The target was a DUF2283 domain-containing protein from Candidatus Woesearchaeota archaeon.

Target sequence: MESKHLDARGKGEYTYDFRNDILLFKIKNREYNMSIEFENLVVDIDKEGFITGLRIFDASQLFKLSKIALNKVRSFEFNTKVETGDKKEKVITIQLRFVPMLRNKPMIKQGQDIVREAFSSQIKNSEVLCTVA

Starting nanobody, numbered sequentially: QVQLQESGGGLVQPGGSLRLSCAASGDTFSLMIKGWYRQSPGKQRELVATINSNGDANHVYSVKGRFTISRENAKNAWYLQMNSLKPEDTGVYYCHALDRGYRRSWGQGTQVTVSS

Folding the sequences together gives this model.
Amino acid sequence: MESKHLDARGKGEYTYDFRNDILLFKIKNREYNMSIEFENLVVDIDKEGFITGLRIFDASQLFKLSKIALNKVRSFEFNTKVETGDKKEKVITIQLRFVPMLRNKPMIKQGQDIVREAFSSQIKNSEVLCTVA
Amino acid sequence: QVQLQESGGGLVQPGGSLRLSCAASGDTFSLMIKGWYRQSPGKQRELVATINSNGDANHVYSVKGRFTISRENAKNAWYLQMNSLKPEDTGVYYCHALDRGYRRSWGQGTQVTVSS
């Protein structure tokens, strides 16, 4: 199956919804089409089915950080890979790395690797690398 | 605000069927993704199925072919048809909705028990 490689280094935005405890990693200048929900994760895609952003729910619990520590980052990176498995499922692998800022000082680099599966015709095979603008 | 209420849970033997219903009230026009989660004893709440605004359904692997999510937009309702039920399907089933602002809403849950 054909896969698209998208280099979005330097095009990323980080937003933290403090009230709802949601991290948003977004690629700038991409038009939103729809979202696909997974456990504690929403993936935003464009009309062609390629990832434009990630939303991580319950983020303070996932990273074991205070909500205040998530308000600001020095840097972030996400790398996503979408592949089709043997049963025609889409397997989404997400590697997240970021450096939170607390009281204007960088904290130890944080990371999570997330794997999710979906039977969806909406999301296309791809690899997307995004880092902070 | 959206309020969600489940119905249709109960006790059923293995191989049996149940149909869960979710009724939504309040600001239902803002809903983007509708779905079902479940929580088994001793485990974390897990996604079961979703249906997007365009009508596309997504089911987790463990229920694919046995469970079917559907919706009735005129009634602000969605459903989970559960066939070929197994003891491991036992748990509390929650209807769930995600709005365009990515705010999550939950029902109070309905118990499904699959045992002989």
């Amino acid at each position: 199956m054909e896969s698209k490689h998208l280099d979005a280094r330097g095009k990323g935005e980080y937003t933290y919804d403090f009230r709802n405890d949601i991290l948003l990693f977004k690629i700038k200048n991409r038009e939103y089409n729809m979202s696909i929900e997974f456990e504690n994760l929403v993936v935003d895609i464009d009309k062609e089915g390629f990832i434009t952003g990630l939303r991580i729910f319950d983020a303070s619990q996932l990273f074991k950080l205070s909500k205040i520590a998530l308000n600001k980052v020095r840097s972030f990176e996400f790398n996503t890979k979408v592949e089709t498995g043997d049963k025609k499922e889409k397997v989404i692998t997400i590697q997240l790395r970021f450096v939170p800022m607390l009281r204007n000082k960088p904290m130890i680099k944080q990371g999570q690797d997330i794997v999710r599966e979906a039977f969806s015709s909406q999301i296309k095979n791809s690899e997307v690398l995004c880092t902070v603008a | 605000q959206v309020q969600l209420q489940e119905s249709g849970g109960g006790l059923v033997q293995p191989g049996g069927s149940l149909r869960l219903s979710c009724a939504a009230s309040g600001d239902t026009f803002s809903l983007m993704i509708k779905g079902w989660y479940r929580q088994s004893p001793g485990k974390q709440r897990e996604l079961v199925a979703t249906i997007n605004s365009n009508g596309d359904a997504n089911h987790v692997y463990s229920v694919k072919g046995r469970f079917t999510i559907s919706r009735e937009n005129a009634k602000n309702a969605w459903y989970l048809q559960m066939n070929s039920l197994k003891p491991e399907d036992t748990g509390v089933y929650y209807c769930h909705a995600l709005d365009r602002g990515y705010r999550r809403s939950w029902g109070q849950g309905t118990q499904v028990t699959v045992s002989s």

All structures and binding changes here were computed, and none was checked by measurement.

## N54R and R104Y

The binder's Asn54, in CDR2, grazed target Met34 and Gln122, while Arg104, in CDR3, formed a salt bridge with target Glu37 and lay against Phe57. With N54R and R104Y together, predicted binding moved sharply downward from the starting design. The variant had no reliable placement on the target. Losing the salt bridge was a plausible cause, though the two mutations could not be separated.

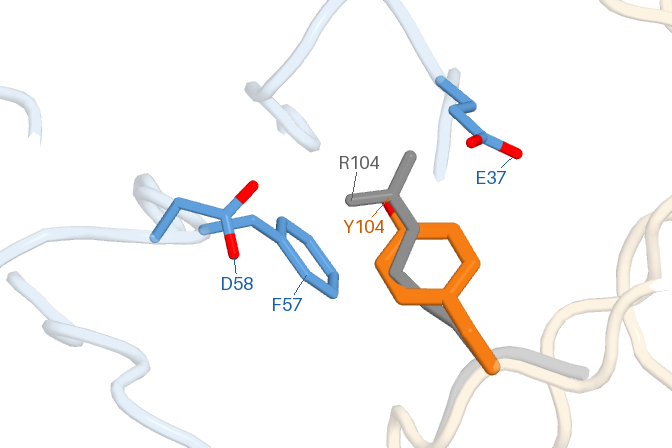
R104Y near target Glu37, Phe57 and Asp58, with the old side chain gray, the new one orange and target residues blue. The close-ups each come from a single predicted structure, whose polar contacts are dashed; the text counts only contacts that most of the models share.

## R104P

This variant changed only the binder's Arg104, the partner of target Glu37 and Phe57. R104P was a large predicted loss for binding, and no dependable complex emerged. Proline, like tyrosine, cannot pair with a carboxylate by charge, which suggested that the arginine was an anchor. It may also have distorted the loop.

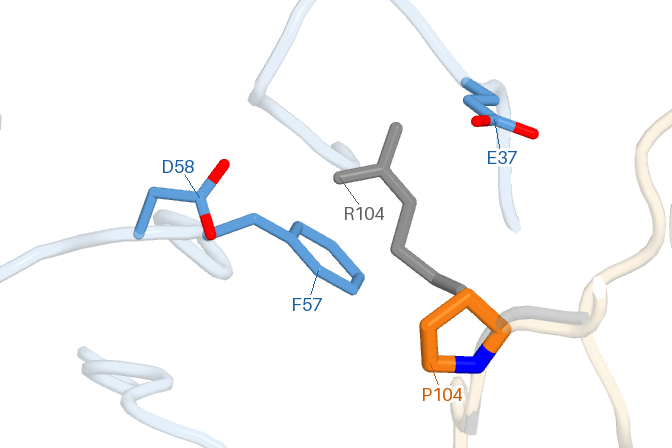
R104P beside target Glu37, Phe57 and Asp58.

## I33S and Y102N

The binder's Ile33, in CDR1, rested on target Ser35 and Glu37. Tyr102, in CDR3, hydrogen-bonded to target Ser35 and Arg55 and packed against Val42 and Arg55. Together, I33S and Y102N were modelled as roughly neutral for binding, so the starting design remained the incumbent.

Ser33 hydrogen-bonded to Glu37, while Asn102 kept a bond to Arg55 and touched Phe57. These contacts may have offset the lost bulk, or one mutation may have masked the other.

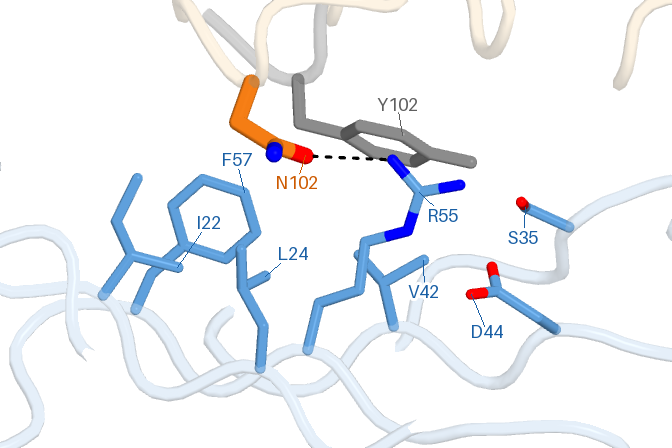
Y102N among target Ser35, Val42, Arg55 and Phe57.

## N52M and Y102V

N52M replaced a CDR2 asparagine lying against target Met34, and Y102V removed the tyrosine bonded to target Ser35 and Arg55. The prediction marked this pair as strongly affinity-reducing. Its binding geometry was uncertain. Valine cannot hydrogen-bond to Arg55 through its side chain as tyrosine and asparagine did, but the longer methionine could equally have been responsible.

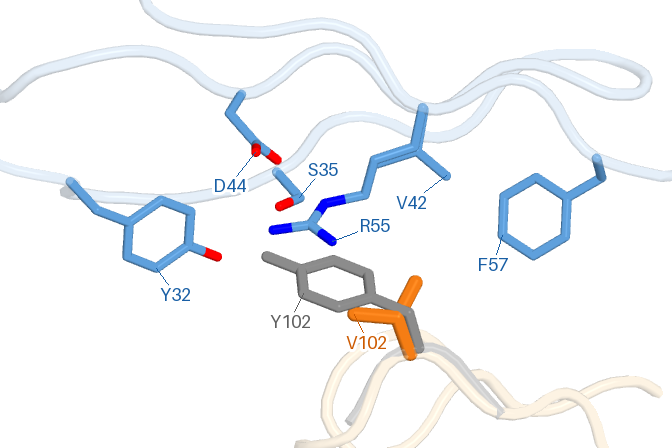
Y102V near target Ser35, Val42, Arg55 and Phe57.

## L98A

The binder's Leu98, in CDR3, sat against the ring of target Phe57. Judging by the model, the L98A variant might well bind far less tightly than the incumbent. It found no convincing position on the target. A lone methyl group was probably too short to maintain the hydrophobic contact.

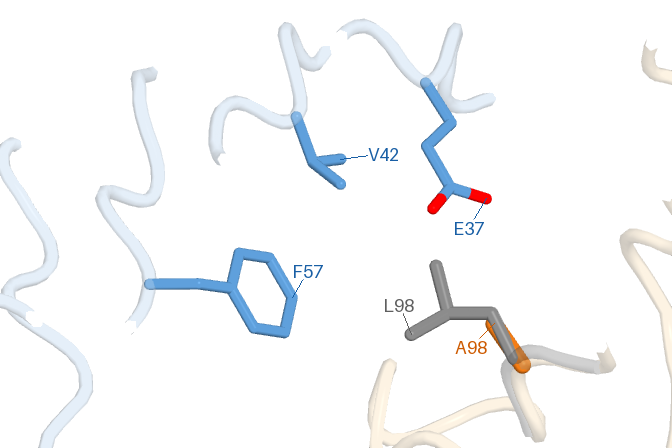
L98A facing target Glu37, Val42 and Phe57.

## D56N

The binder's Asp56, in CDR2, leaned on target Gln122. After D56N, modelled binding dropped steeply, and the complex could not be placed reliably. Asparagine keeps nearly the same shape while removing the charge, so the carboxylate may have mattered, but the one packing contact did not explain so large an effect.

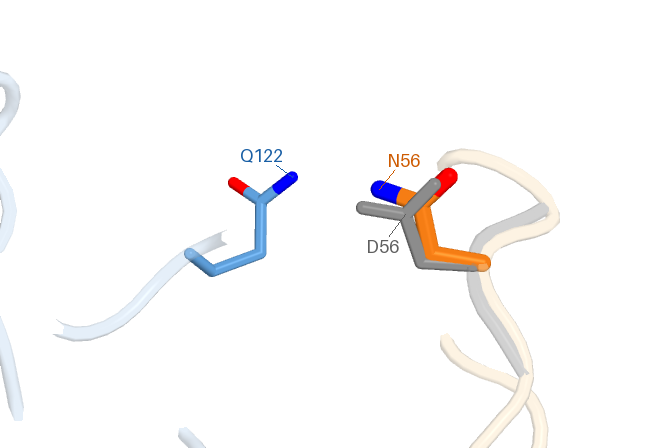
D56N next to target Gln122.

## M32F and Y102N

The binder's Met32, in CDR1, lay on target Ser35, and Tyr102 spanned target Ser35, Val42 and Arg55. Combining M32F with Y102N was a predicted gain for binding, and this variant became the incumbent.

Phe32 only brushed target Tyr32, Ser35 and Arg55. Asn102 hydrogen-bonded to Arg55 and nestled against Ile22 and Phe57, and the binder's Asn52 gained a bond to the backbone of target Ser35. The residues around Arg55 may have fitted together better, but neither mutation was tested alone.

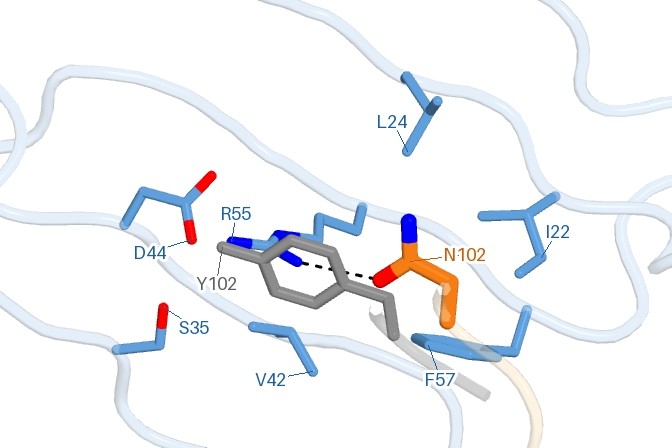
Y102N with target Ile22, Ser35, Arg55 and Phe57.

## F32E

The binder's new Phe32 made only glancing contact with target Tyr32, Ser35 and Arg55. F32E was computed to be favorable for binding and was carried forward alongside Y102N.

Glu32 formed a salt bridge with Arg55 and a hydrogen bond with Tyr32, and the binder's Asp56 picked up contact with target Met34. A carboxylate evidently suited this polar, positively charged spot better than a loosely held ring.

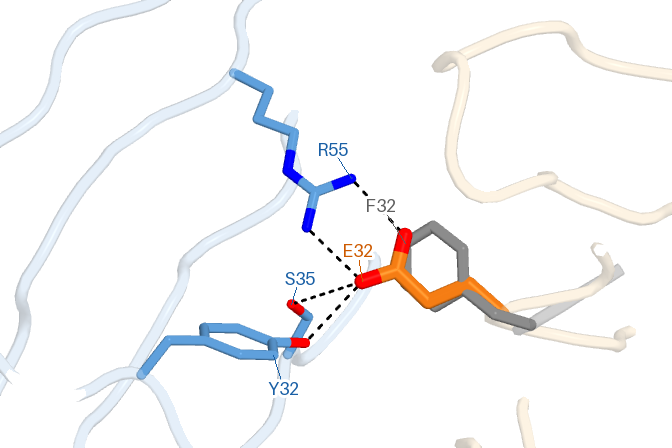
F32E beside target Tyr32, Ser35 and Arg55.

## G101Y and N102F

In CDR3, the binder's Gly101 skimmed target Asp17 and Asn20, while Asn102 touched target Ile22 and hydrogen-bonded to Arg55. G101Y with N102F was predicted to be strongly affinity-reducing, and the incumbent stayed.

Tyr101 found no lasting partner. Phe102 packed against target Ser35, Val42, Arg55 and Phe57, but the hydrogen bond was gone, as was the salt bridge from the binder's Glu32 to Arg55. Extra packing apparently could not replace those polar contacts, although losing the glycine might also have strained the loop.

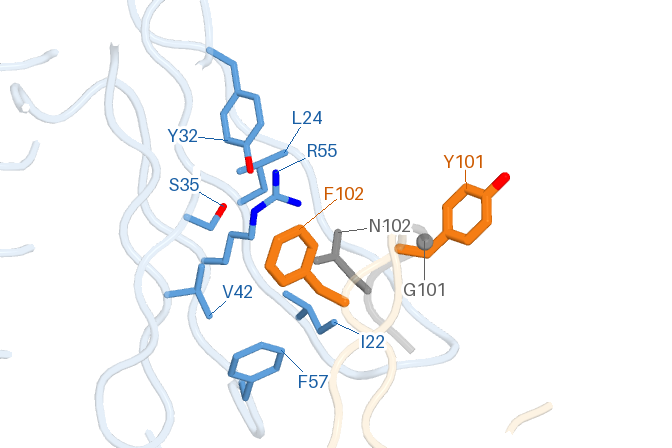
N102F and G101Y near target Ile22, Ser35, Val42, Arg55 and Phe57.

## L98I

L98I shifted the branch point of the binder's leucine that rested on target Phe57. By prediction, this variant might well bind about as tightly as the incumbent, and it was not adopted. Ile98 kept the Phe57 contact and added one with target Glu37. Unlike alanine, it presumably retained enough hydrophobic bulk.

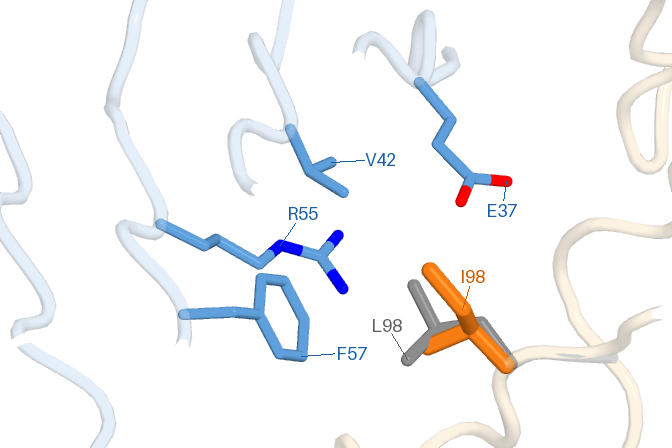
L98I among target Glu37, Val42, Arg55 and Phe57.

## L98Y and R103Y

The binder's Leu98 still lay against target Phe57, while Arg103, also in CDR3, scarcely reached target Asn20. With L98Y and R103Y, computed binding fell far below the incumbent's. No trustworthy arrangement emerged. Tyrosine may have been too large for the leucine's space, though the change at 103 could have contributed.

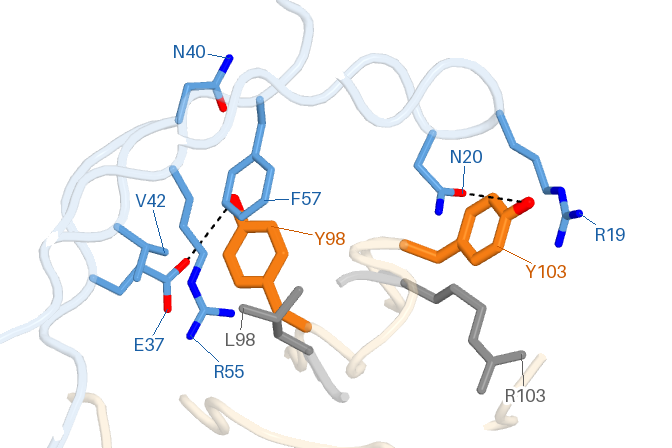
L98Y and R103Y near target Asn20, Glu37, Val42 and Phe57.

## N102P

The binder's Asn102 contacted target Ile22 and hydrogen-bonded to Arg55. N102P was a heavy loss for predicted binding, leaving no well-defined complex. Like valine and phenylalanine, proline lacks a side-chain group to bond with Arg55. This single mutation strengthened the case for that bond, though proline's backbone restriction offered another explanation.

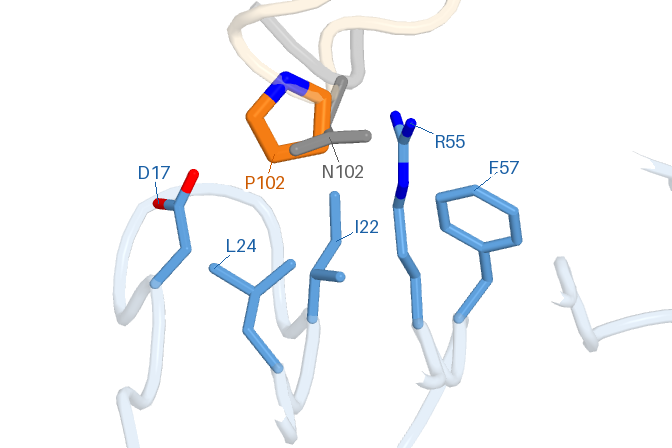
N102P beside target Ile22, Arg55 and Phe57.

## N52Y and N54T

In CDR2, the binder's Asn52 hydrogen-bonded to the backbone of target Ser35, and Asn54 lightly touched target Asn33 and Met34. N52Y with N54T was modelled as highly unfavorable for binding and was set aside.

Tyr52 stretched along target Met34, Ser35 and Ile36 and bonded to the backbone of Glu37, while Thr54 made no consistent contact. The binder's Ile33 lost its contact with Glu37, and framework Leu47 lost both its packing on target Phe38 and its backbone bond to Glu39. The large ring may have pried the binder off this strand, although its effect was not isolated.

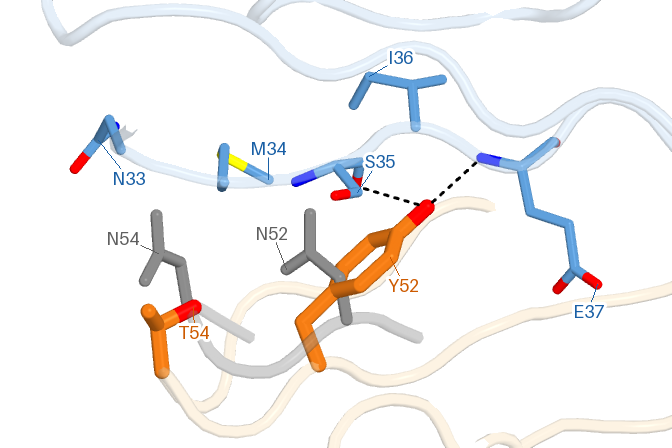
N52Y and N54T along target Asn33, Met34, Ser35, Ile36 and Glu37.

## A57L

The binder's Ala57, in CDR2, just reached target Phe119. The prediction classed A57L as affinity-enhancing, and it joined Glu32 and Asn102 in the incumbent.

Leu57 itself only grazed target Phe119 and Ser120. Elsewhere, the binder's Asp56 gained contact with Ser120, and framework Tyr37 packed against target Glu39 and bonded to its backbone, while Leu47 and Thr50 lost packing on target Phe38 and Glu37, respectively. The benefit was probably indirect, through a small reseating of the binder.

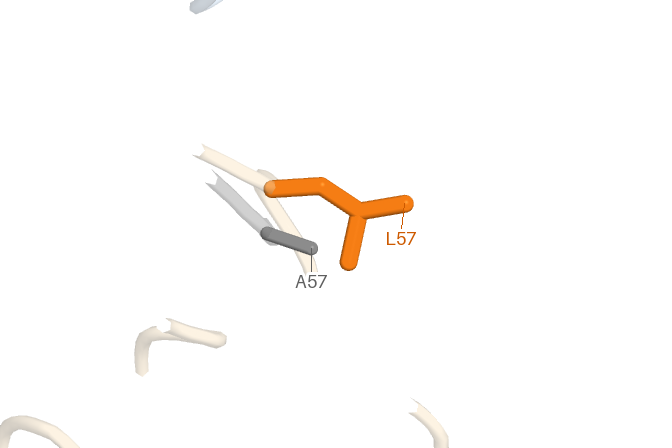
A close-up of A57L, with no target residue near enough to be drawn.

## E32F and I33S

The binder's Glu32 bonded to target Tyr32 and Arg55, and Ile33 rested on target Ser35 and Glu37. The model suggested that the variant with E32F and I33S might well bind much less tightly than the incumbent.

Phe32 merely packed on Ser35, and Ser33 hydrogen-bonded to Glu37. The binder's Arg104 gained a salt bridge with target Asp58, but Asn54 lost its bonds to target Asn33. Since F32E alone had helped, reversing it likely explained part of the drop, with the serine's share unresolved.

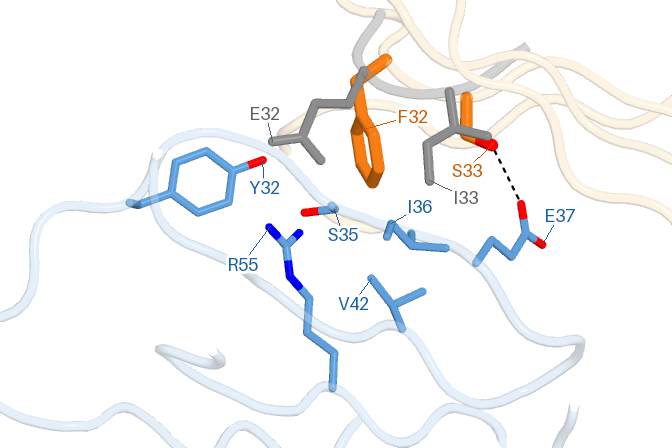
E32F and I33S near target Tyr32, Ser35, Glu37 and Arg55.

## L98I with Leu57 present

In the current incumbent, the binder's Leu98 packed against both Val42 and Phe57 of the target. With L98I, predicted binding moved downward, so leucine was kept.

Ile98 touched Phe57 and Glu37 but no longer Val42, and the binder's Tyr37 lost its contacts with target Glu39. The same mutation had been neutral earlier, which suggested that leucine's shape mattered more once it also reached Val42.

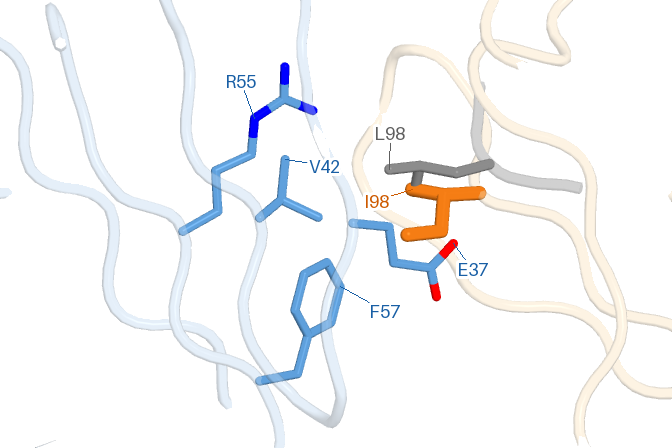
L98I facing target Glu37, Val42, Arg55 and Phe57.

## What the predictions favored

The best design carried M32E, A57L and Y102N. It had a confidently modelled interface and was predicted to bind far better than the starting nanobody.

Final sequence: QVQLQESGGGLVQPGGSLRLSCAASGDTFSLEIKGWYRQSPGKQRELVATINSNGDLNHVYSVKGRFTISRENAKNAWYLQMNSLKPEDTGVYYCHALDRGNRRSWGQGTQVTVSS

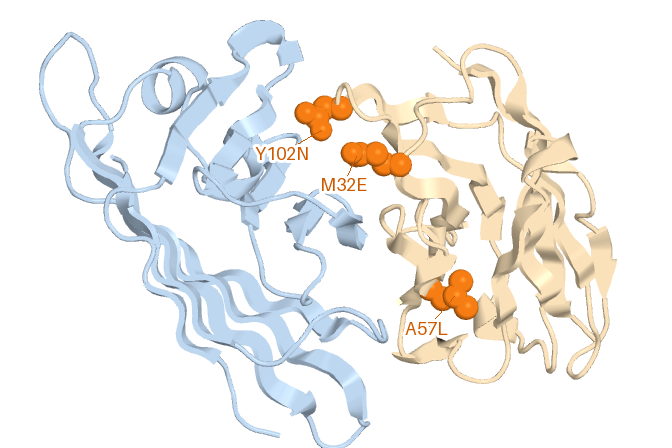
The final complex, with the target pale blue, the binder pale orange and side chains that differ from the start as orange spheres.

The predictions favored matching two charges on the target's strands. Target Arg55 was best served by a glutamate at binder position 32 and a hydrogen-bonding side chain at 102. Target Glu37 paired with the binder's Arg104, supported by hydrogen bonds from Tyr37 and His96. Beside these, target Val42 and Phe57 suited a medium-sized aliphatic residue at binder position 98, preferably leucine.

In CDR2, the favored design kept small polar residues: Asn52 and Asn54 bonded to target Ser35 and Asn33, and Asp56 and Asn58 to the loop from Phe119 to Ser121. Leucine was preferred to alanine at binder position 57, despite little direct contact.

On the binder, the predictions argued against proline at 102 or 104, alanine at 98 and neutralizing Asp56. Less certainly, because they came only in paired mutations, bulky residues at 52, tyrosine at 98, and valine or phenylalanine at 102 also looked worth avoiding.